Target sequence, from prophage PssSM-02 of Gammaproteobacteria: MAKPTNAKQFISDLSGGVFANQLGAVISMVSEGVVKNNKKGQIKITLDITRIGDSSQVEIAHTLAYVEPTAKGKRTEDTTSKSPMHFNAGGDVTLFANHTSQLFDEHKQNEDA

Starting sequence of the 86-residue minibinder: SIEARRFVGGIRDAIELNANQLRKWTRRLDLEASMRNVENMERMVEAKRGEISRRDYEELKEALKELRRMVRRAIRERAREERRAQ

This is the structural model for those sequences.
């Protein structure tokens, strides 16, 4: 059976953590606009996954798009980046081929489960 | 090797994206997370030291050192602005 991907670690690993940081900043900015203007905001995340050559690696193209309400209307922006990752034999996707070879501990709270 | 080139390119790209994000989002960015990103990349580069060229290794180390300085500067600037706002 396929091993499920650790979603929290996967998101954290996109673009070396840049995606997760940006998402946090965007959530705050859009929410502030919503509260200040009493208007709907929106955040969309798109992940496009393609195989890298004939390898067991995939490229995750991740787009962060948002609609920030303002007093006069709205502001819309998007950002796209790409992150290569490994598709393991068990079916999960990780930054490296083996979770035990990863060197950072503070984001591994589900590693033992 | 192809794998070594992709690793170096990936780290180089992540460094550039972190730096651009610090410049654009300083007031709203989680700067502790930014520092953790630097530390994680430093660990990844050390783990790959024997698998990449010496020139690439030194390039990445120097780029990460500069990124660390940028994060520390952003932390200081936020602290300074917070004092002025009081």
């Amino acid at each position: 059976m396929a091993k499920p991907t650790n979603a929290k670690q996967f998101i954290s690993d996109l673009s070396g953590g840049v995606f997760a940081n940006q998402l946090g900043a965007v959530i705050s900015m859009v929410s502030e606009g919503v509260v200040k203007n009493n208007k709907k905001g929106q955040i969309k995340i798109t992940l496009d996954i393609t195989r890298i050559g004939d390898s067991s690696q995939v490229e995750i193209a991740h787009t962060l798009a948002y609609v920030e309400p303002t007093a006069k209307g709205k502001r819309t922006e998007d950002t796209t980046s790409k992150s290569p990752m490994h598709f393991n034999a068990g079916g999960d996707v990780t930054l490296f081929a083996n979770h035990t070879s990863q060197l950072f501990d503070e984001h591994k709270q589900n590693e033992d489960a | 090797s192809i794998e070594a080139r992709r690793f170096v390119g990936g780290i180089r790209d992540a460094i550039e994206l972190n730096a651009n994000q610090l410049r654009k989002w300083t007031r709203r960015l989680d700067l502790e997370a930014s520092m953790r990103n630097v530390e994680n990349m430093e660990r990844m580069v050390e783990a790959k030291r024997g698998e990449i060229s010496r020139r690439d290794y030194e390039e990445l180390k120097e780029a990460l050192k500069e990124l660390r300085r940028m994060v520390r500067r952003a932390i200081r600037e936020r602290a300074r602005e917070e004092r002025r706002a009081q």

The site on the target includes a helical face (V18, N21, Q22, A25, S28, M29, E32) and the loop leading into it (S15, G16, G17). Strand residues Q57, E59, Y66, E77, T79, S81, K82 and P84 extend this surface, along with loop residues I52, S55, L95 and F96. All structures and binding effects here are computed, not measured.

Each mutant is built on and compared with the incumbent, the best design so far. At first that is the starting design, which cannot be placed on the target with confidence.

## Mutant 1: R28H

What happens when histidine replaces arginine in the binder's first helix?

Prediction: R28H performs on a par with the starting design in silico. Neither has a reliable position on the target, so there are no contacts to compare. The starting design remains the incumbent.

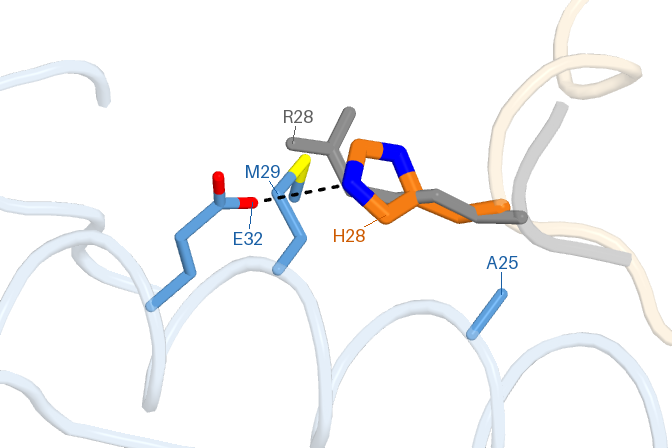
R28H near target A25, M29 and E32, with the old side chain in gray, the new one in orange and target residues in blue. Throughout, dashed lines are the polar contacts of just the one model drawn; the text counts only contacts that most of the models share.

## Mutant 2: R28Y/K48V

How does tyrosine fare at the same position, paired with valine in the second helix?

Prediction: R28Y/K48V outperforms the start by a wide margin in silico and becomes the incumbent. The binder now takes a defined pose. Its Y28 lies against target A25, S28, M29 and E32 and hydrogen-bonds to E32, while its V48 only grazes target F96. An aromatic ring covering that helical patch is a plausible reason for the gain, but the substitutions arrive together and neither can take sole credit.

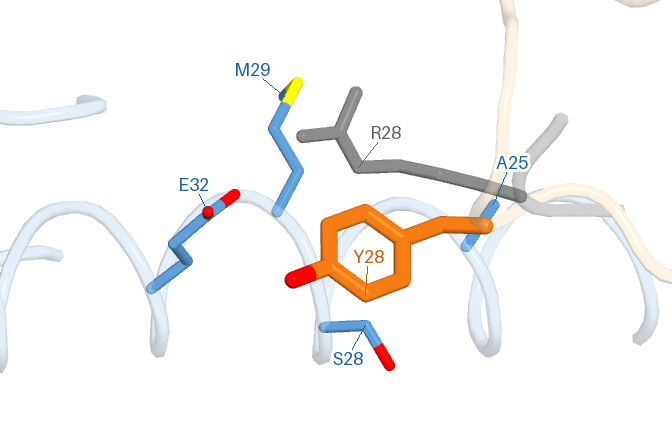
R28Y with target A25, S28, M29 and E32.

## Mutant 3: N37H

What does histidine do in place of asparagine in the binder's second helix?

Prediction: N37H severely underperforms in silico and is dropped. Binder N37 rests against target G17 and V18 and hydrogen-bonds to the G17 backbone. With histidine, the binder's placement becomes uncertain. The ring may be unable to fit where the small amide meets the loop.

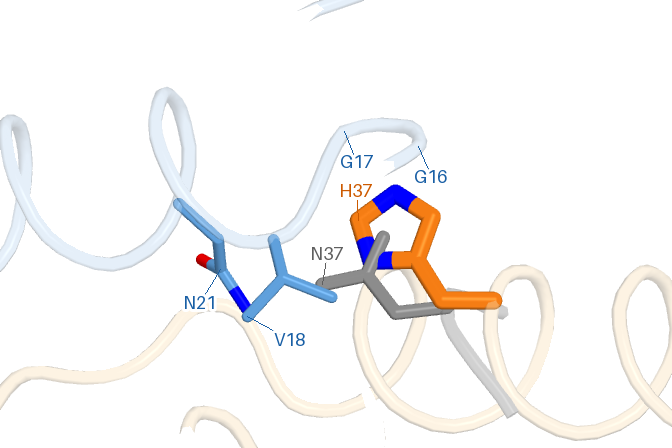
N37H with target G16, G17, V18 and N21.

## Mutant 4: R6K

Does it matter which positive residue sits near the start of the binder's first helix?

Prediction: R6K outperforms the incumbent in silico and is carried forward. Both arginine and lysine contact target I52 and E59 and form a salt bridge with E59. A positive charge suits that acidic neighbour, but the contacts do not explain the preference for lysine.

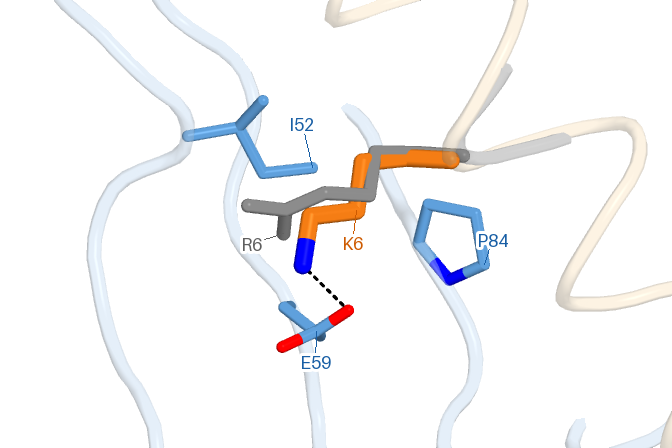
R6K with target I52, E59 and P84.

## Mutant 5: N18F

What follows when a polar residue midway along the binder's first helix becomes phenylalanine?

Prediction: N18F underperforms in silico, so asparagine stays. Either side chain touches target V18. Elsewhere, binder L29 gains contact with target A25, and binder N40 with target G16. These additions do not account for the decline, though the rigid ring may be an awkward fit beside target V18.

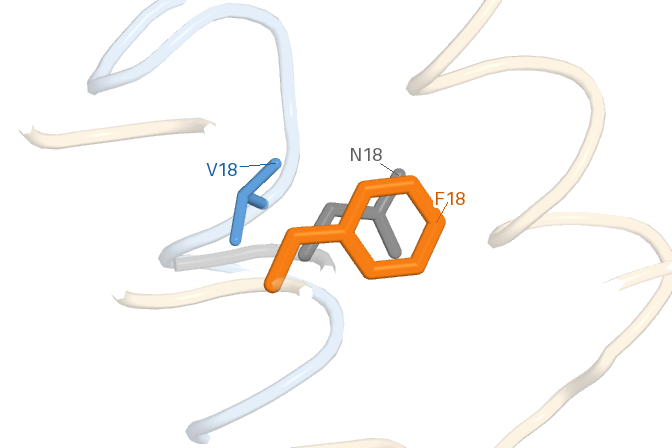
N18F beside target V18.

## Mutant 6: A33S/N37Q

How does the binder's second helix respond to an added hydroxyl and a longer amide?

Prediction: A33S/N37Q underperforms heavily in silico and is set aside. In the incumbent, binder A33 just brushes target N21, and binder N37 bonds to the backbone of target G17. The mutant has no dependable pose. Given the N37H result, disturbing the asparagine is the likelier cause, although this pair does not isolate it.

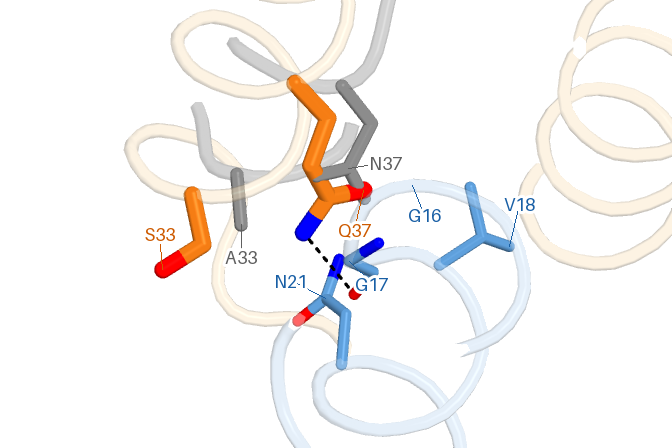
A33S/N37Q with target G16, G17, V18 and N21.

## Mutant 7: K24E

What is the effect of reversing a charge late in the binder's first helix?

Prediction: In silico, K24E greatly underperforms the incumbent, which keeps its lysine. Binder K24 forms a salt bridge with target E77, whereas glutamate finds no stable partner. Binder I2 also loses contact with target I52. Replacing an attraction with a likely repulsion is a reasonable explanation.

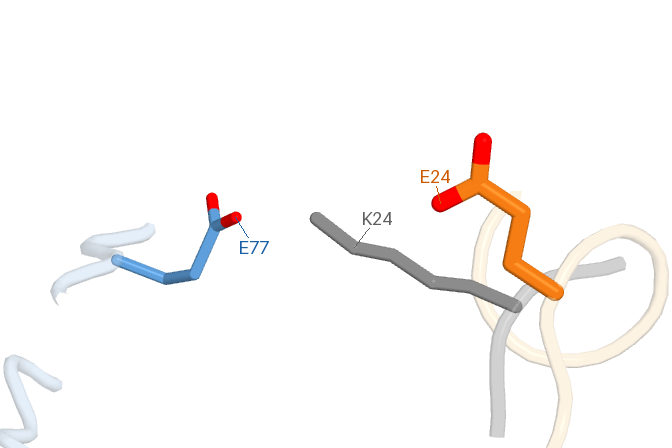
K24E opposite target E77.

## Mutant 8: Y28F

What happens when binder Y28 gives up its hydroxyl?

Prediction: Y28F matches the incumbent in silico, and tyrosine is retained. Phenylalanine covers the same target residues, A25, S28, M29 and E32, without the hydrogen bond to E32. This clean comparison suggests that the ring's packing matters more than the bond.

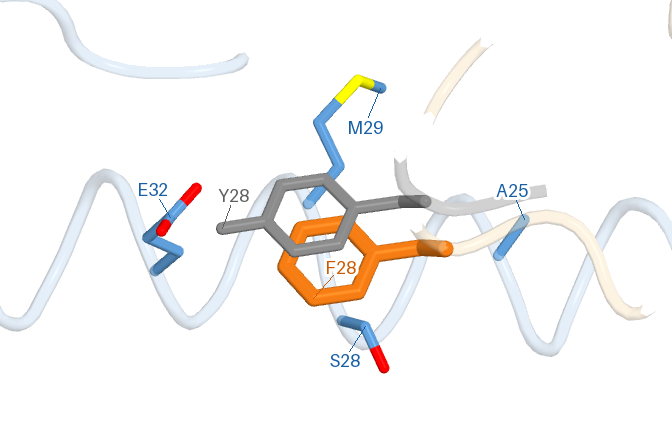
Y28F with target A25, S28, M29 and E32.

## Mutant 9: N18L

How does leucine compare with asparagine at binder position 18?

Prediction: N18L outperforms the incumbent in silico and takes its place. Leucine keeps the contact with target V18. Binder N37 gains a hydrogen bond to target N21, while binder Q21 loses one to the backbone of target V18. A flexible aliphatic side chain probably suits the valine better than a polar amide does. Since phenylalanine fares poorly, hydrophobicity alone does not seem to be enough.

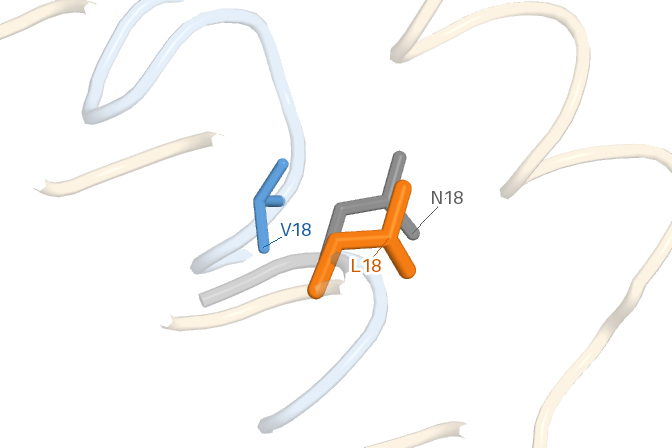
N18L beside target V18.

## Mutant 10: G10S/A14P

What do serine and proline do in place of two small residues in the binder's first helix?

Prediction: G10S/A14P underperforms in silico and is not kept. Binder G10 lightly touches target K82 and P84, and serine settles against P84. Proline keeps alanine's contact with target S15 and adds V18. However, binder I2 loses target I52, and binder E3 loses target S55 and Q57. Proline, which lacks a backbone NH, may distort the helix, but serine's share is unknown.

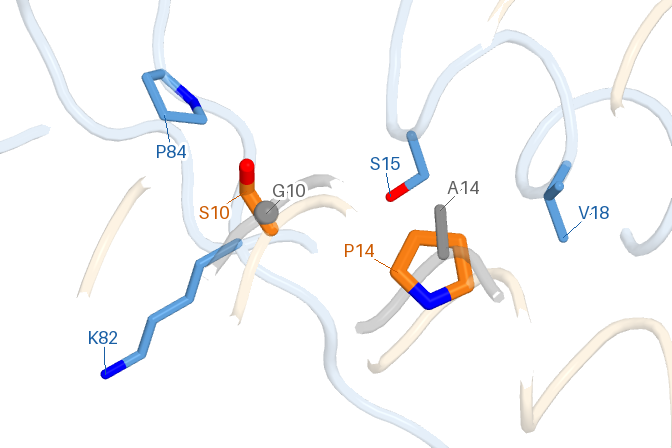
G10S/A14P with target S15, V18, K82 and P84.

## Mutant 11: L18Y

What if binder position 18 carries a ring that can also hydrogen-bond?

Prediction: L18Y underperforms by a large margin in silico, so leucine stays. Tyrosine still touches target V18 and adds a bond to target N21, and binder W25 gains target Q22. Meanwhile binder N37 loses its own bond to target N21, and binder F7 and Y28 lose packing against target F96 and E32, respectively. As with phenylalanine, the ring may be too bulky here.

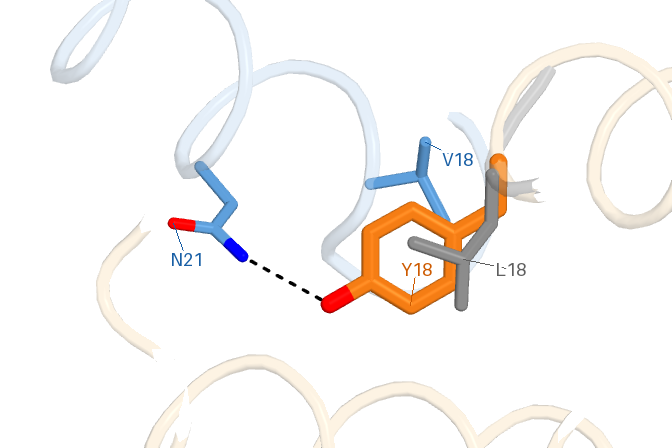
L18Y with target V18 and N21.

## Mutant 12: D13Q/A33S

How does removing a charge from the binder's first helix combine with serine in its second?

Prediction: D13Q/A33S runs level with the incumbent in silico and is not adopted. Binder D13 only skims target S81 and K82, whereas glutamine packs against S81 and hydrogen-bonds to both it and the K82 backbone. Serine, like alanine, scarcely reaches target N21. The new bonds bring no net benefit, and the tolerance of serine here points further toward N37Q as the trouble in mutant 6.

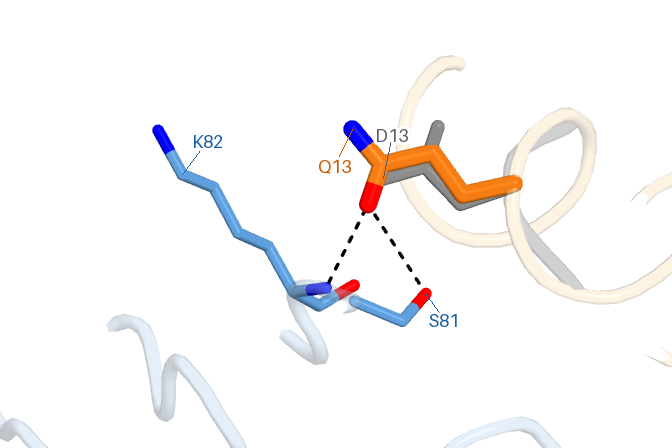
D13Q with target S81 and K82.

## Mutant 13: N37T

Can threonine, another small polar residue, stand in for binder N37?

Prediction: N37T underperforms sharply in silico and is discarded. Threonine still contacts target G17 and V18, but the hydrogen bonds to the G17 backbone and to target N21 disappear. Binder F7 also loses target F96, and the backbone of binder D30 loses its bond to target N21. Asparagine's particular reach and bonding geometry appear to matter.

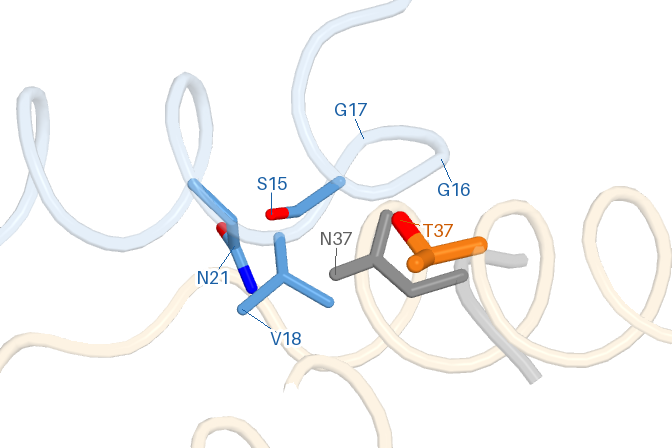
N37T with target S15, G16, G17, V18 and N21.

## Mutant 14: E3T/N37L

What comes of threonine near the binder's N terminus together with leucine at position 37?

Prediction: E3T/N37L strongly underperforms in silico, leaving the incumbent unchanged. Threonine trades packing against target S55 and Q57 for a hydrogen bond to Q57. Leucine touches target G17, V18 and N21 but cannot make asparagine's side-chain bonds. Binder Q21 gains bonds to target N21 and the V18 backbone, and binder W25 reaches target Q22. However, binder I2 and K6 lose packing against target I52, and K6 against target E59. The result fits the other replacements of N37, though E3T may contribute.

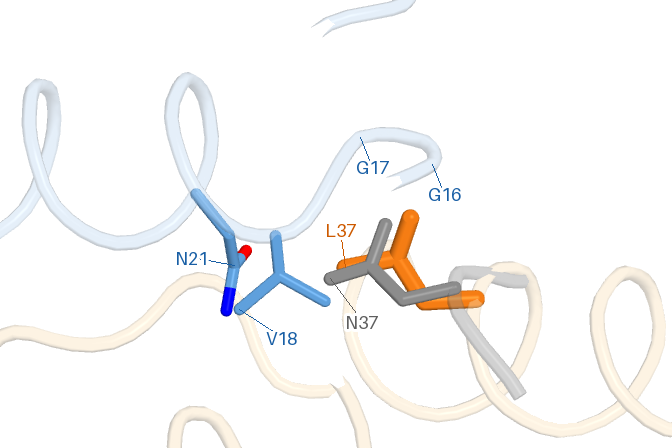
N37L with target G16, G17, V18 and N21.

## Mutant 15: Y28A/D30H

What happens with alanine at binder position 28 and histidine in the loop between its helices?

Prediction: Y28A/D30H underperforms in silico and is left behind. Tyrosine's broad contact and its bond to target E32 give way to glancing contacts with target Q22, A25 and V26. Histidine preserves the backbone bond to target N21 and adds contact with target A25, while binder A33 settles against target N21. Binder R27 loses its salt bridge to target E32, and binder K6 and M41 lose packing against target E59 and V18, respectively. Removing the ring plausibly shifts the binder, but D30H is not tested alone.

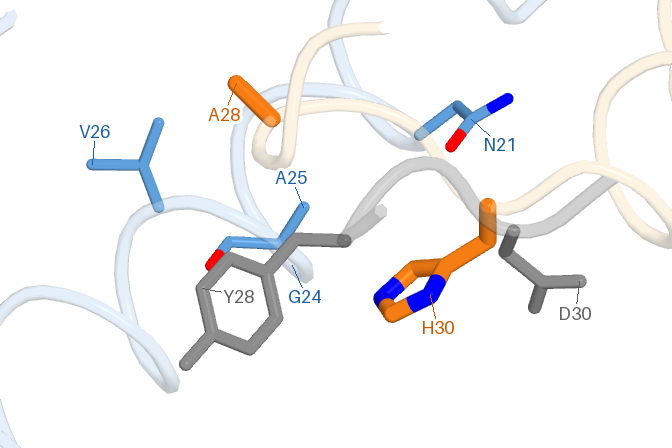
Y28A/D30H with target N21, G24, A25 and V26, the old binder superimposed on the new pose.

## Mutant 16: Q21L/M41L

How does the binder fare with a new leucine in each helix?

Prediction: Q21L/M41L outperforms in silico, and both substitutions join the incumbent. Binder L21 lies against target Q22, as glutamine does. Where binder M41 packs against target V18, leucine makes only faint contact with target S15, G16 and V18. Binder D13 gains a bond to the target K82 backbone and binder L17 reaches target Q22, while binder N37 loses packing against target G17. The first helix may sit more favorably, but the credit cannot be divided.

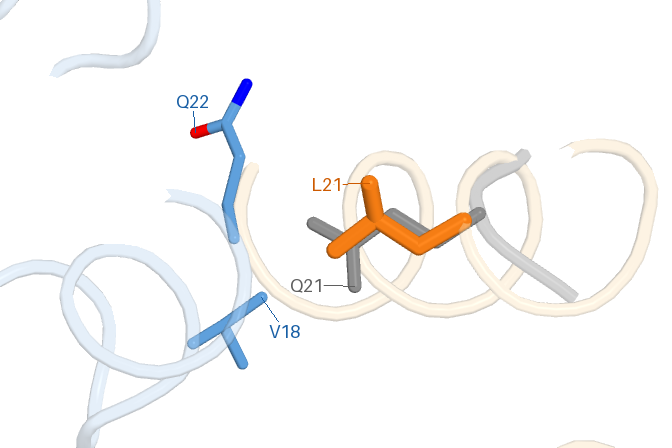
Q21L with target V18 and Q22.

## Mutant 17: D13E

Does lengthening the acidic side chain at binder position 13 make a difference?

Prediction: D13E roughly ties with the incumbent in silico, so aspartate stays. Both residues contact target S81 and hydrogen-bond to the backbone of target K82, and binder N37 regains packing against target G17. Position 13 seems to tolerate some variation among polar side chains.

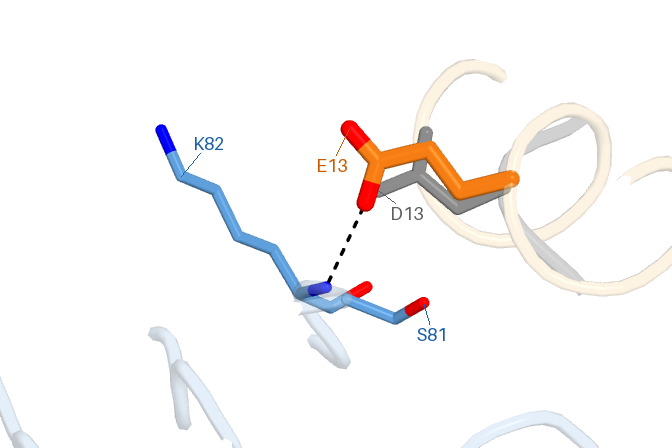
D13E with target S81 and K82.

## Mutant 18: L17I/S34Q

What results from isoleucine in the binder's first helix and glutamine in its second?

Prediction: L17I/S34Q underperforms drastically in silico and is rejected. Isoleucine keeps contact with target V18 but exchanges target Q22 for T79. Glutamine retains serine's hydrogen bond to target N21 and also packs against it. Binder N37 regains packing against target G17, while binder D13 loses its bond to the target K82 backbone. Altered branching or added bulk could be responsible, but these modest contact changes do not explain so large a drop.

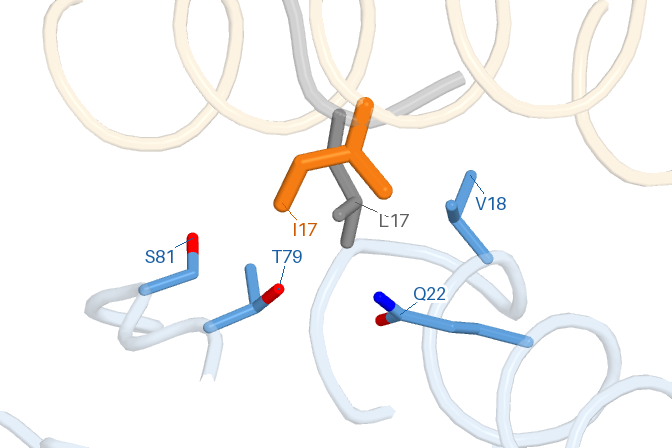
L17I with target V18, Q22, T79 and S81.

## What this target wants from a binder

The best design overall is mutant 16, which carries R6K/N18L/Q21L/R28Y/M41L/K48V. It far outperforms the start in silico and has a confidently predicted interface.

Its sequence: SIEARKFVGGIRDAIELLANLLRKWTRYLDLEASMRNVENLERMVEAVRGEISRRDYEELKEALKELRRMVRRAIRERAREERRAQ

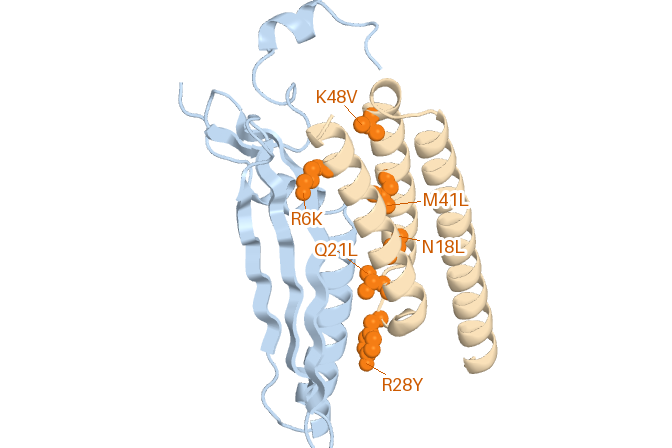
The final complex, with the target in pale blue, the binder in pale orange and side chains that differ from the start as orange spheres.

Along the target's helix, the predictions favor hydrophobic side chains of the right shape. Binder position 28 suits tyrosine or phenylalanine over target A25, S28, M29 and E32, whereas position 18 suits leucine against target V18. Binder L17, L21 and W25 extend this surface. The binder's L21, L41 and V48 come from paired substitutions, so their individual value is unresolved.

Among polar contacts, the predictions favor asparagine at binder position 37, bonded to target N21 and the G17 backbone. Every mutant that replaces it falls far behind. They also favor lysines at binder positions 6 and 24, facing target E59 and E77. Binder position 13 is more forgiving.

The predictions argue against aromatic rings at binder position 18 and a negative charge at 24. Less certainly, because they are tested in pairs, G10S/A14P, Y28A/D30H and L17I/S34Q warn against proline within the first helix, removal of the ring at 28, and reshaping positions 17 and 34. An added local contact is a poor guide by itself, so check what each substitution does to the rest of the modelled interface.